Q: What is the starting design, and how does it sit on its target?

A: It is a 93-residue minibinder against a dinitrogenase iron-molybdenum cofactor biosynthesis domain-containing protein from Clostridia. All structures and binding effects described here are predictions, and none is a measurement.

The target sequence, possibly a single domain: MKIAVATDGKTLTSRVAGEFTQCTHLLIVDMETMAFEAFEHDRVRDEEGLALAQLVVRHDCEALITGRIEGEPFELLAAEQITRYYGAGYTAAEALDLMEKLQLEIICDYEGSPDHLHGLSCEGACEGVEH

The starting binder: QLRKYSFKFKLFRGVMRLLKRLRRNGEITPKQRYIMVAEINKRIGEYDEKEDITKALLEFLREYGLSVEELEKFLELDEEEEEIFLKVVRKYQ

In silico complex, binder last:
Amino acid sequence: MKIAVATDGKTLTSRVAGEFTQCTHLLIVDMETMAFEAFEHDRVRDEEGLALAQLVVRHDCEALITGRIEGEPFELLAAEQITRYYGAGYTAAEALDLMEKLQLEIICDYEGSPDHLHGLSCEGACEGVEH
Amino acid sequence: QLRKYSFKFKLFRGVMRLLKRLRRNGEITPKQRYIMVAEINKRIGEYDEKEDITKALLEFLREYGLSVEELEKFLELDEEEEEIFLKVVRKYQ
């Protein structure tokens, strides 16, 4: 099983990036061995984070651990059935452990989404969405 | 040495595989899948004991009309884990 982690560094002790588009690296972690590859993120050429999200898809990742994620990268990962976990505030190693313990929140939507999940939130109905 | 996943995580991954198949077959919508994924993560994430985790899973399956028998096809449990799982299934069917 492969898990992607958006980070501010190239190792498992690096912090999870607070915003997906602003990460400096993407780690692709094999959860069976804890072996990983680190990919540098070209934030100048990939301002929207779409190329980075495509990299997650190409590696057949089951999930992505990141901070805030929105727009096209969110939509691509959702369409590919790749779970988004909120892991900001942790190192990559800590976030992976919490994910396995089911202690990370799942990112189900984002502010300004054109296809808002309309009450499909992880905590019940979204405030300001009619049911 | 290959890392062993926790019982909780094995059950969660089994549900994820089942939901992926159901979405592919058109039996659930993308929105329904997101609700179910978030709910199962929260419900079984609260427990540490295998029997409590399994009970929470069975309640989830019943609430969403999901088959225990279909889920079993996606579980990669060892002998001890499977014994506990099936014991609870028989008790709470």
């Amino acid at each position: 099983m492969k898990i992607a982690v958006a980070t501010d560094g190239k190792t498992l002790t690096s912090r999870v990036a607070g915003e997906f588009t602003q990460c400096t690296h993407l780690l692709i972690v094999d959860m069976e061995t804890m072996a990983f590859e680190a990919f540098e993120h070209d934030r100048v050429r990939d301002e929207e984070g779409l190329a980075l999200a495509q990299l997650v898809v190409r590696h057949d990742c089951e999930a992505l651990i990141t901070g805030r994620i929105e727009g096209e990268p969110f939509e691509l990962l959702a369409a590919e059935q790749i779970t988004r976990y909120y892991g900001a505030g942790y190192t990559a190693a800590e976030a992976l452990d919490l994910m396995e313990k089911l202690q990370l929140e799942i990112i189900c939507d984002y502010e300004g989404s054109p296809d808002h999940l309309h009450g499909l939130s992880c905590e019940g109905a979204c405030e300001g969405v009619e049911h | 040495q290959l890392r062993k996943y926790s019982f909780k995580f094995k059950l969660f991954r089994g549900v994820m595989r089942l939901l992926k198949r159901l979405r592919r077959n058109g039996e659930i919508t993308p929105k329904q899948r997101y609700i179910m994924v978030a709910e199962i993560n929260k419900r079984i994430g609260e427990y540490d004991e295998k029997e409590d985790i399994t009970k929470a899973l069975l309640e989830f399956l019943r609430e969403y009309g999901l088959s225990v028998e279909e889920l079993e096809k996606f579980l990669e449990l060892d002998e001890e884990e499977e014994e506990i799982f099936l014991k609870v299934v028989r008790k709470y069917q």

The binder's opening loop lies against the target's Met1, Met31, Glu32 and Glu100. Its first helix runs from the target's Leu102 past Glu62 to Gln81, while its second covers the target's Arg84, Ile106 and the stretch around Cys122. Each variant is compared with the parent sequence, the best design up to that point.

Q: What does N41S do?

A: It scores below the parent sequence. In the second helix, Asn41 rests against the target's Leu102 and Ile106 and hydrogen-bonds to the backbone of its Leu104. Serine loses the bond and only grazes those side chains, probably because it is too short.

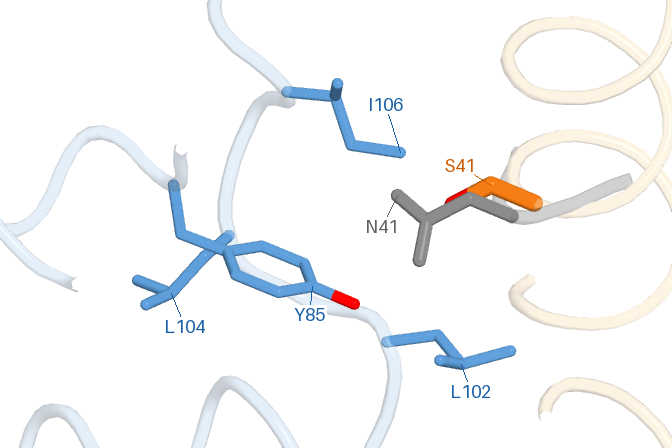
Close-up of N41S with target Tyr85, Leu102, Leu104 and Ile106, showing the old side chain in gray, the new in orange and the target's residues in blue. Dashes in these pictures mark polar contacts in a single prediction; the discussion ignores those that don't recur across predictions.

Q: And Q1H?

A: The score is essentially unchanged. At the tip of the binder's opening loop, glutamine and histidine alike just brush the target's Glu32.

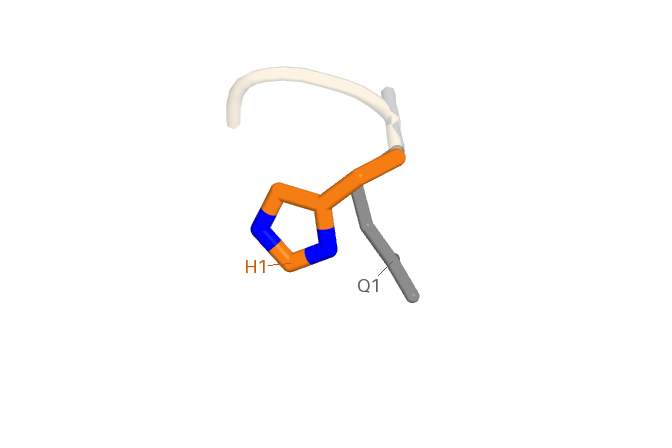
Close-up of Q1H, with no target residue near enough to draw.

Q: How do Y5H and R23K fare together?

A: They bring a large predicted loss. Tyr5 lies against the target's Met1, Met31 and Glu32; histidine gives up Met1 and hydrogen-bonds to Glu32 and Glu100. In the first helix, Lys23 still touches the target's Gln81 but lacks arginine's hydrogen bonds to the backbone of Ala78 and Ala79. Either substitution could be responsible.

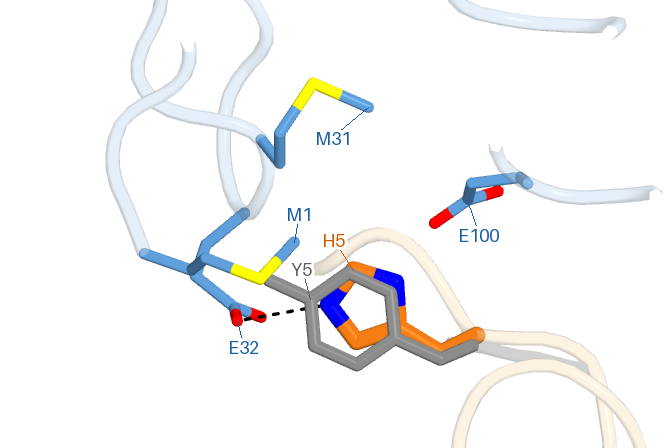
Close-up of Y5H with target Met1, Met31, Glu32 and Glu100.

Q: What about R3L, F12L, K31M and G45K?

A: This variant is expected to be a much weaker binder. Leu3 lacks Arg3's salt bridge to the target's Glu100 and its backbone pairing with Glu32. Lys45 trades glycine's backbone bond to the target's Gln103 for a salt bridge with Glu105, while Leu12 and Met31 keep their positions' contacts. The binder's Arg13 and Asn41 also lose polar links. Shedding so much anchoring may explain the result, though no substitution is isolated.

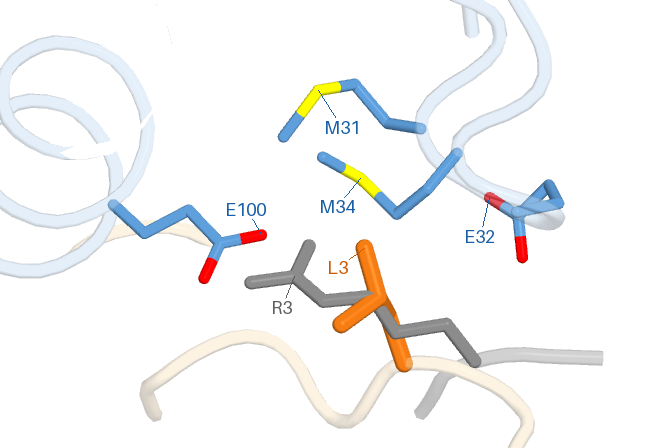
Close-up of R3L with target Met31, Glu32, Met34 and Glu100.

Q: Does reversing a charge with K4E matter?

A: It scores level with the parent sequence. This loop position hardly reaches the target's Glu100 with either side chain, which may be why the charge is unimportant.

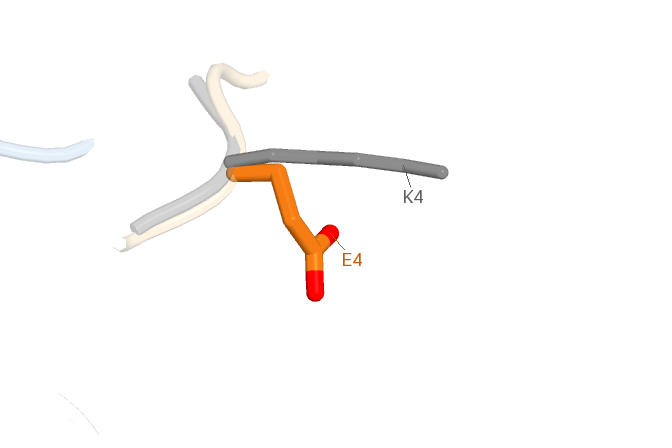
Close-up of K4E, with no target residue within drawing range.

Q: What happens with Y5H, F9L, I35V and N41S?

A: The combination is inferior by the score. His5 hydrogen-bonds to the target's Glu32, but Leu9 loses phenylalanine's contact with the target's Leu102, and Val35 no longer reaches its Leu120. Ser41 again drops the bond to the target's Leu104. N41S is unfavorable alone, so it plausibly contributes here.

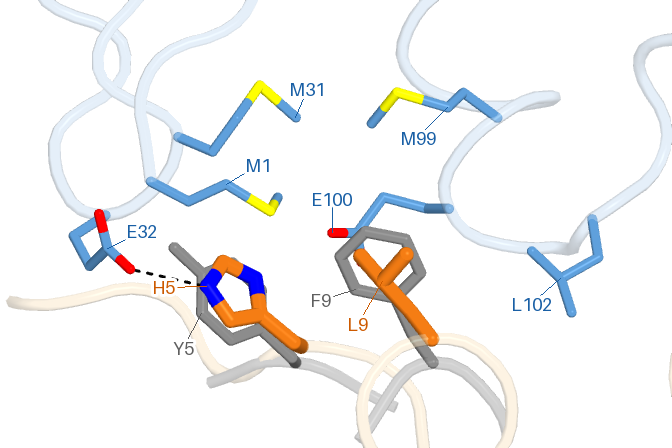
Close-up of Y5H and F9L with target Met1, Met31, Glu32, Glu100 and Leu102.

Q: And L58V?

A: There is no appreciable predicted change. The position is in the binder's third helix, where neither leucine nor valine makes lasting contact with the target.

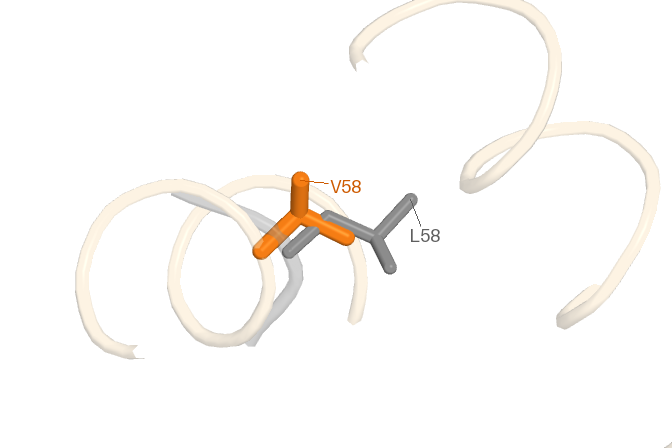
Close-up of L58V, with no target residue close enough to show.

Q: How about Y5L, F9M, I35F and I44M?

A: This variant scores above the parent sequence and takes its place. Leu5 keeps the target's Met1 and Met31 but leaves Glu32. Met9 exchanges the target's Leu102 for Met99, Phe35 moves from its Leu120 to Cys122 and Ala125, and Met44 stays on its Leu102. The binder's Arg3 and Ser6 also add hydrogen bonds to the target backbone. Flexible nonpolar side chains may fit the methionine-rich patch well, but the credit belongs to the group.

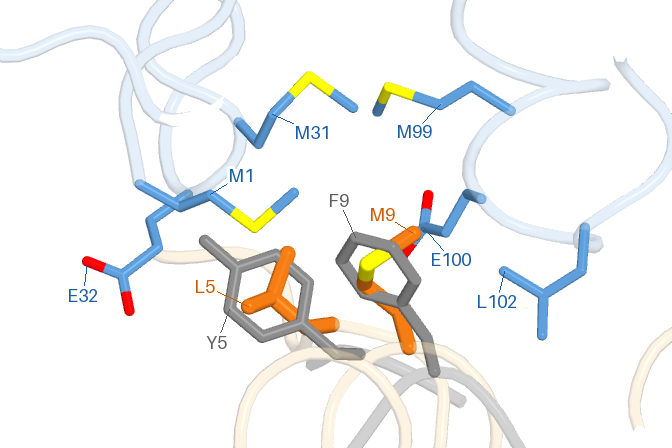
Close-up of F9M and Y5L with target Met1, Met31, Met99, Glu100 and Leu102.

Q: What do K8M, F12H, R33L and N41D do to this new parent sequence?

A: They leave the score about where it is. Met8 and His12 stay against the target's Leu102, although Met8 lacks lysine's bond to the backbone of Lys101. Leu33 touches the target's Gln81 without arginine's hydrogen bond. Asp41 swaps the bond to the target's Leu104 for one to Tyr85. Unlike serine, aspartate retains asparagine's length and finds another partner, which may compensate.

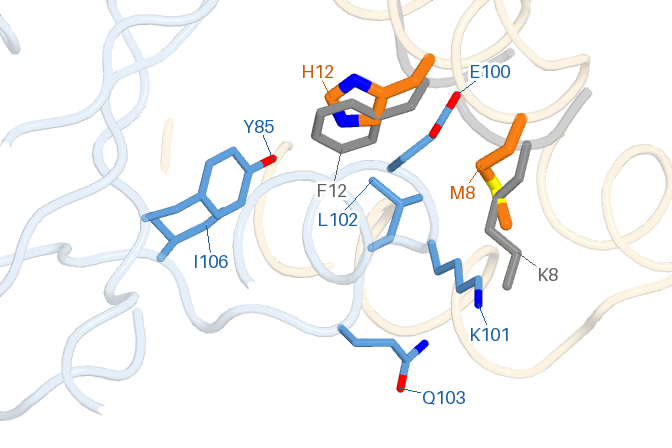
Close-up of K8M and F12H with target Tyr85, Lys101, Leu102 and Ile106.

Q: And F12V with K42R?

A: The pair scores about the same. Val12 still meets the target's Leu102, whereas Arg42 loses lysine's salt bridge to its Glu123. The binder shifts, and Arg17 replaces Arg13 as partner to the target's Glu62, so new contacts may offset lost ones.

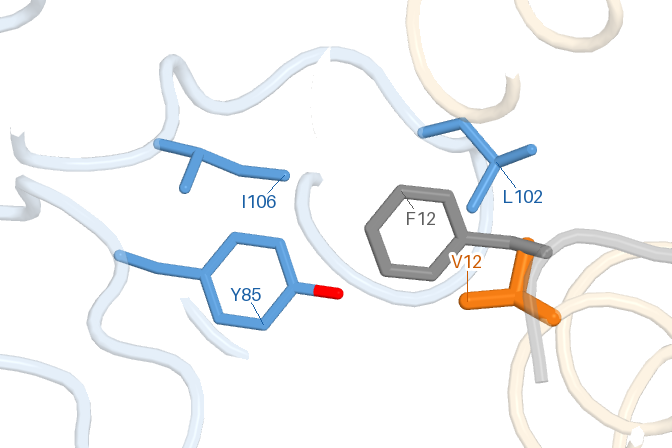
Close-up of F12V with target Tyr85, Leu102 and Ile106.

Q: What does F35L do alone?

A: Predicted binding holds steady. Leucine gives up the ring's contacts with the target's Cys122 and Ala125, suggesting that Phe35 is not essential to the earlier group's gain.

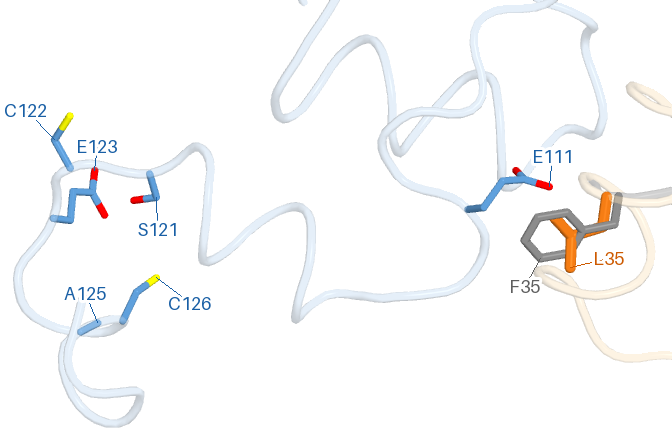
Close-up of F35L with target Cys122, Glu123, Ala125 and Cys126.

Q: What about K42P, in the second helix?

A: It is on a par with the parent sequence. Proline removes the salt bridge to the target's Glu123 and only skims its Leu102. As with K42R, that bridge looks dispensable. Proline usually strains a helix, and the contacts do not show why it is tolerated here.

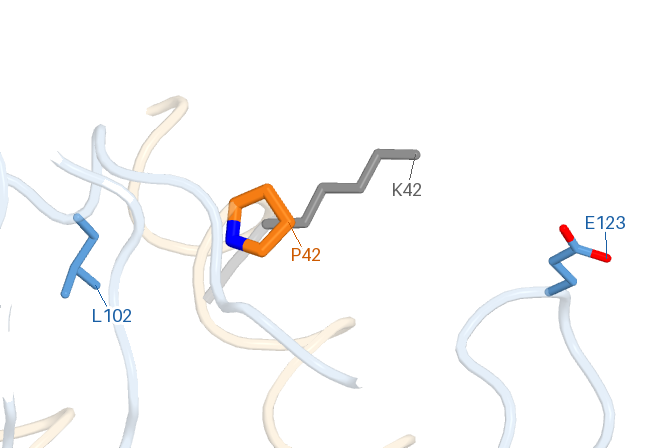
Close-up of K42P with target Leu102 and Glu123.

Q: How does V37L fare?

A: It gives a predicted gain and is carried forward. Val37, in the second helix, just reaches the target's Ile106; leucine lightly touches Thr83 as well. Elsewhere, the binder's Phe12 gains the target's Ile106, Tyr34 gains its Cys108, and Lys31 bonds to the backbone of its Asp115. Leucine's own contacts are faint, so its extra bulk may work by settling its neighbors.

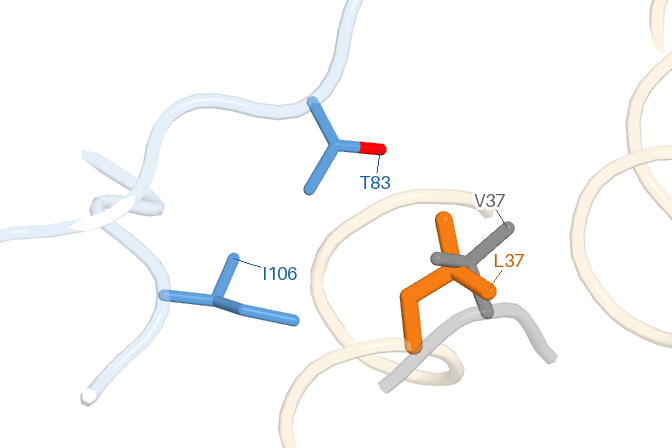
Close-up of V37L with target Thr83 and Ile106.

Q: What comes of K8Q, R13W, R23W and K31H?

A: The variant is far inferior by the score. Trp13 lies against the target's Met1, Ile3 and Glu62 but cannot form arginine's salt bridge. Gln8 and Trp23 lose bonds to the target backbone at Lys101 and Ala79, and His31 moves its bond from the target's Asp115 to Leu117. Removing these positive charges may be costly against an acidic target, though the effects cannot be separated.

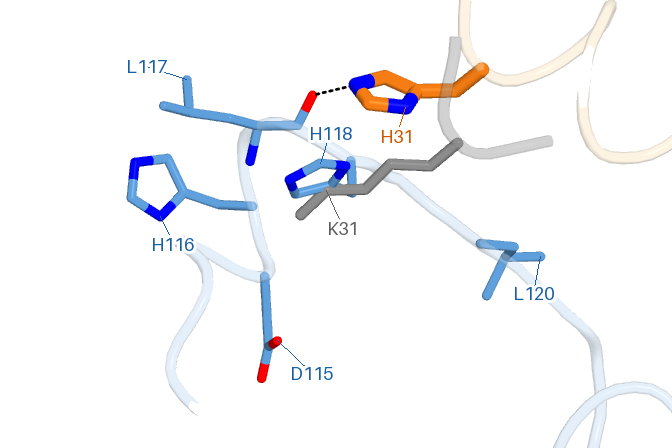
Close-up of K31H with target Asp115, His116, Leu117 and Leu120.

Q: And V88A?

A: It neither gains nor loses appreciably. In the fifth helix, both valine and alanine lack any persistent target contact. The binder's Arg23 loses its bond to the target's Ala79 without evident cost.

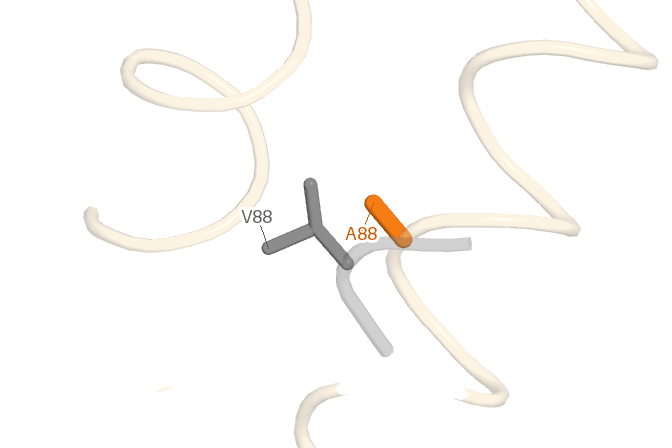
Close-up of V88A, with no target residue near enough to appear.

Q: What about R13K, M16H, R23S and Y64F?

A: Together they are expected to make a weaker binder. Lys13 keeps the charge but not the salt bridge to the target's Glu62, and Ser23 no longer reaches its Ala79 or Gln81. His16 adds a bond to that glutamine's backbone, which methionine lacks, while Phe64 drops only faint contacts. Every variant replacing Arg23 scores below its parent sequence, although each carries other substitutions too.

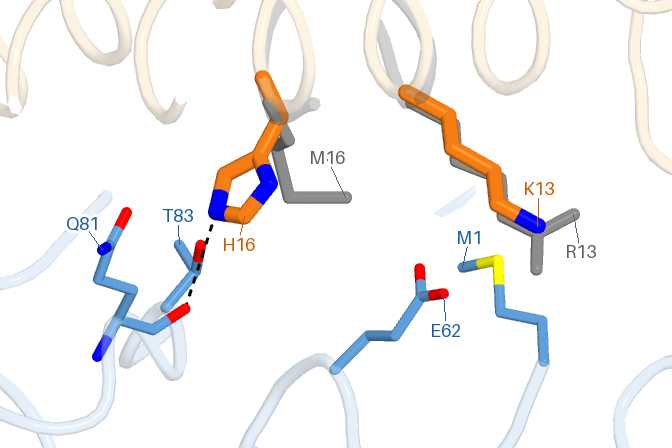
Close-up of R13K and M16H with target Met1, Glu62, Gln81 and Thr83.

Q: How do K20Q and F35W compare?

A: They match the parent sequence in score. Gln20 lies against the target's Gln81 as lysine does. Trp35 extends the ring's contact from the target's Cys122 to Cys108 and Ala125, yet the added coverage brings no evident benefit.

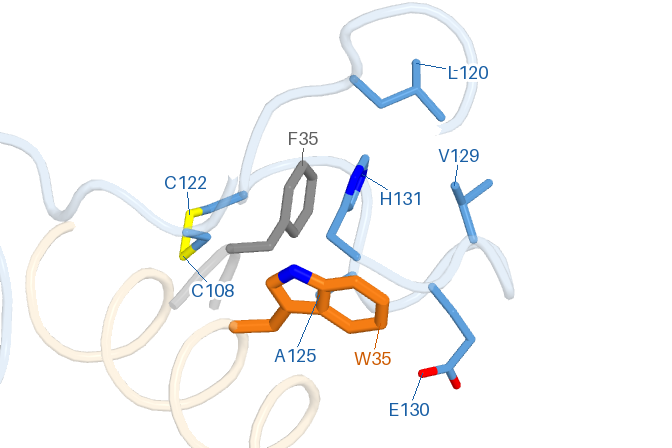
Close-up of F35W with target Cys108, Leu120, Cys122 and Ala125.

Q: Does Q1H behave differently in the present parent sequence?

A: No, the score again stays put. Histidine grazes the target's Thr33 as well as Glu32, but remains peripheral.

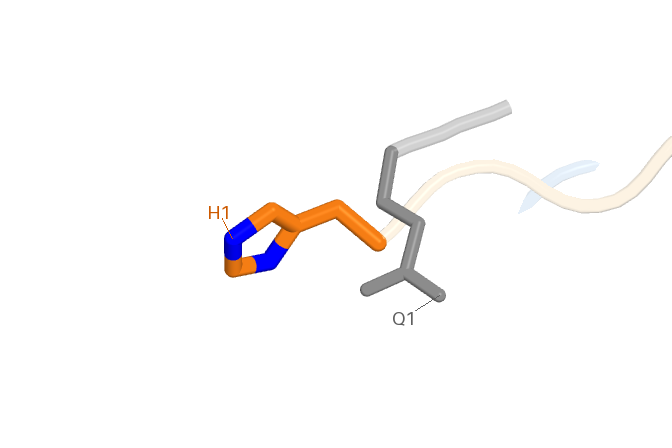
Close-up of Q1H, with no target residue in drawing range.

Q: What do P30S and Y34D do?

A: This variant is superior by the score and becomes the parent sequence. In the second helix, Tyr34 rests against the target's Ala78, Arg84 and Cys108; aspartate keeps Cys108 and forms a salt bridge with Arg84. Ser30 lightly touches the target's Ala78 and Ala79, where proline has no steady contact, and the binder's Arg33 adds a bond to the backbone of target Gln81. The charge pairing is a plausible cause, but neither substitution is tested alone.

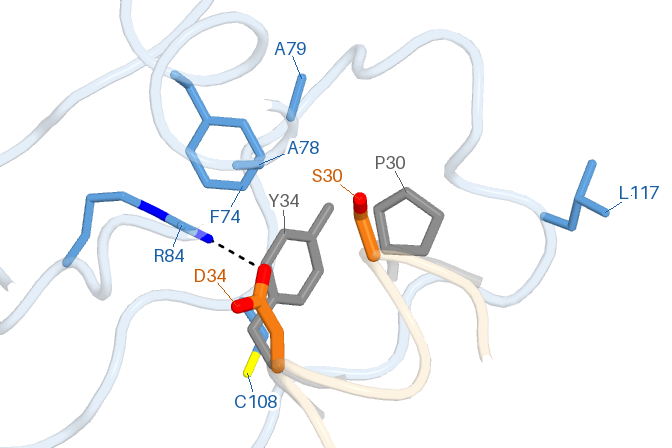
Close-up of Y34D and P30S with target Ala78, Ala79, Arg84 and Cys108.

Q: Which design is best overall?

A: The one carrying Y5L, F9M, P30S, Y34D, I35F, V37L and I44M. It scores far above the starting design, and its interface is predicted with confidence.

Its sequence: QLRKLSFKMKLFRGVMRLLKRLRRNGEITSKQRDFMLAEINKRMGEYDEKEDITKALLEFLREYGLSVEELEKFLELDEEEEEIFLKVVRKYQ

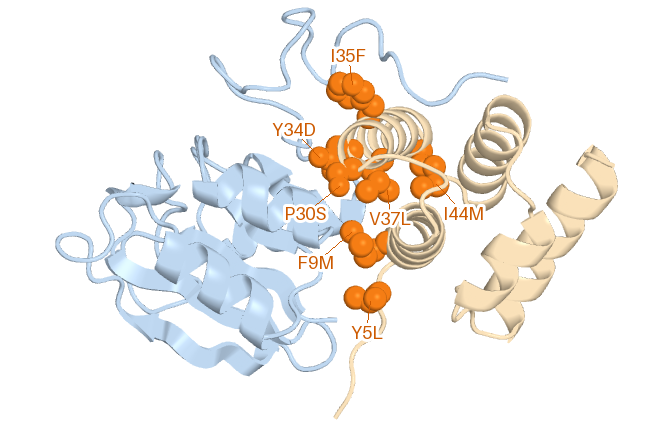
The whole final complex, with the target in pale blue, the binder in pale orange and side chains that differ from the start as orange spheres.

Q: What does this target want from a binder?

A: The predictions favor nonpolar packing framed by well-placed polar groups. The binder's Leu5 and Met9 cover the target's methionine patch, while Phe12 and Met44 meet its Leu102. Leucine is preferred to valine at binder position 37, near the target's Ile106, the only gain traced to a single substitution.

Around that packing, the favored design pairs binder Arg3 with target Glu100, Arg13 with Glu62, and Asp34 with Arg84. The binder's Arg23 and Arg33 meet the target's Gln81, and Gly45 bonds through its backbone to the target's Gln103. Binder position 41 appears to need a polar side chain long enough to hydrogen-bond to the target, as asparagine does.

The predictions argue against serine at 41 and, less certainly because the evidence comes from combinations, against histidine at 5 or replacing Arg3, Arg13, Arg23 or Gly45. Binder positions 1, 4, 35, 42, 58 and 88 tolerate the substitutions tried, and extra contact alone does not ensure a predicted gain.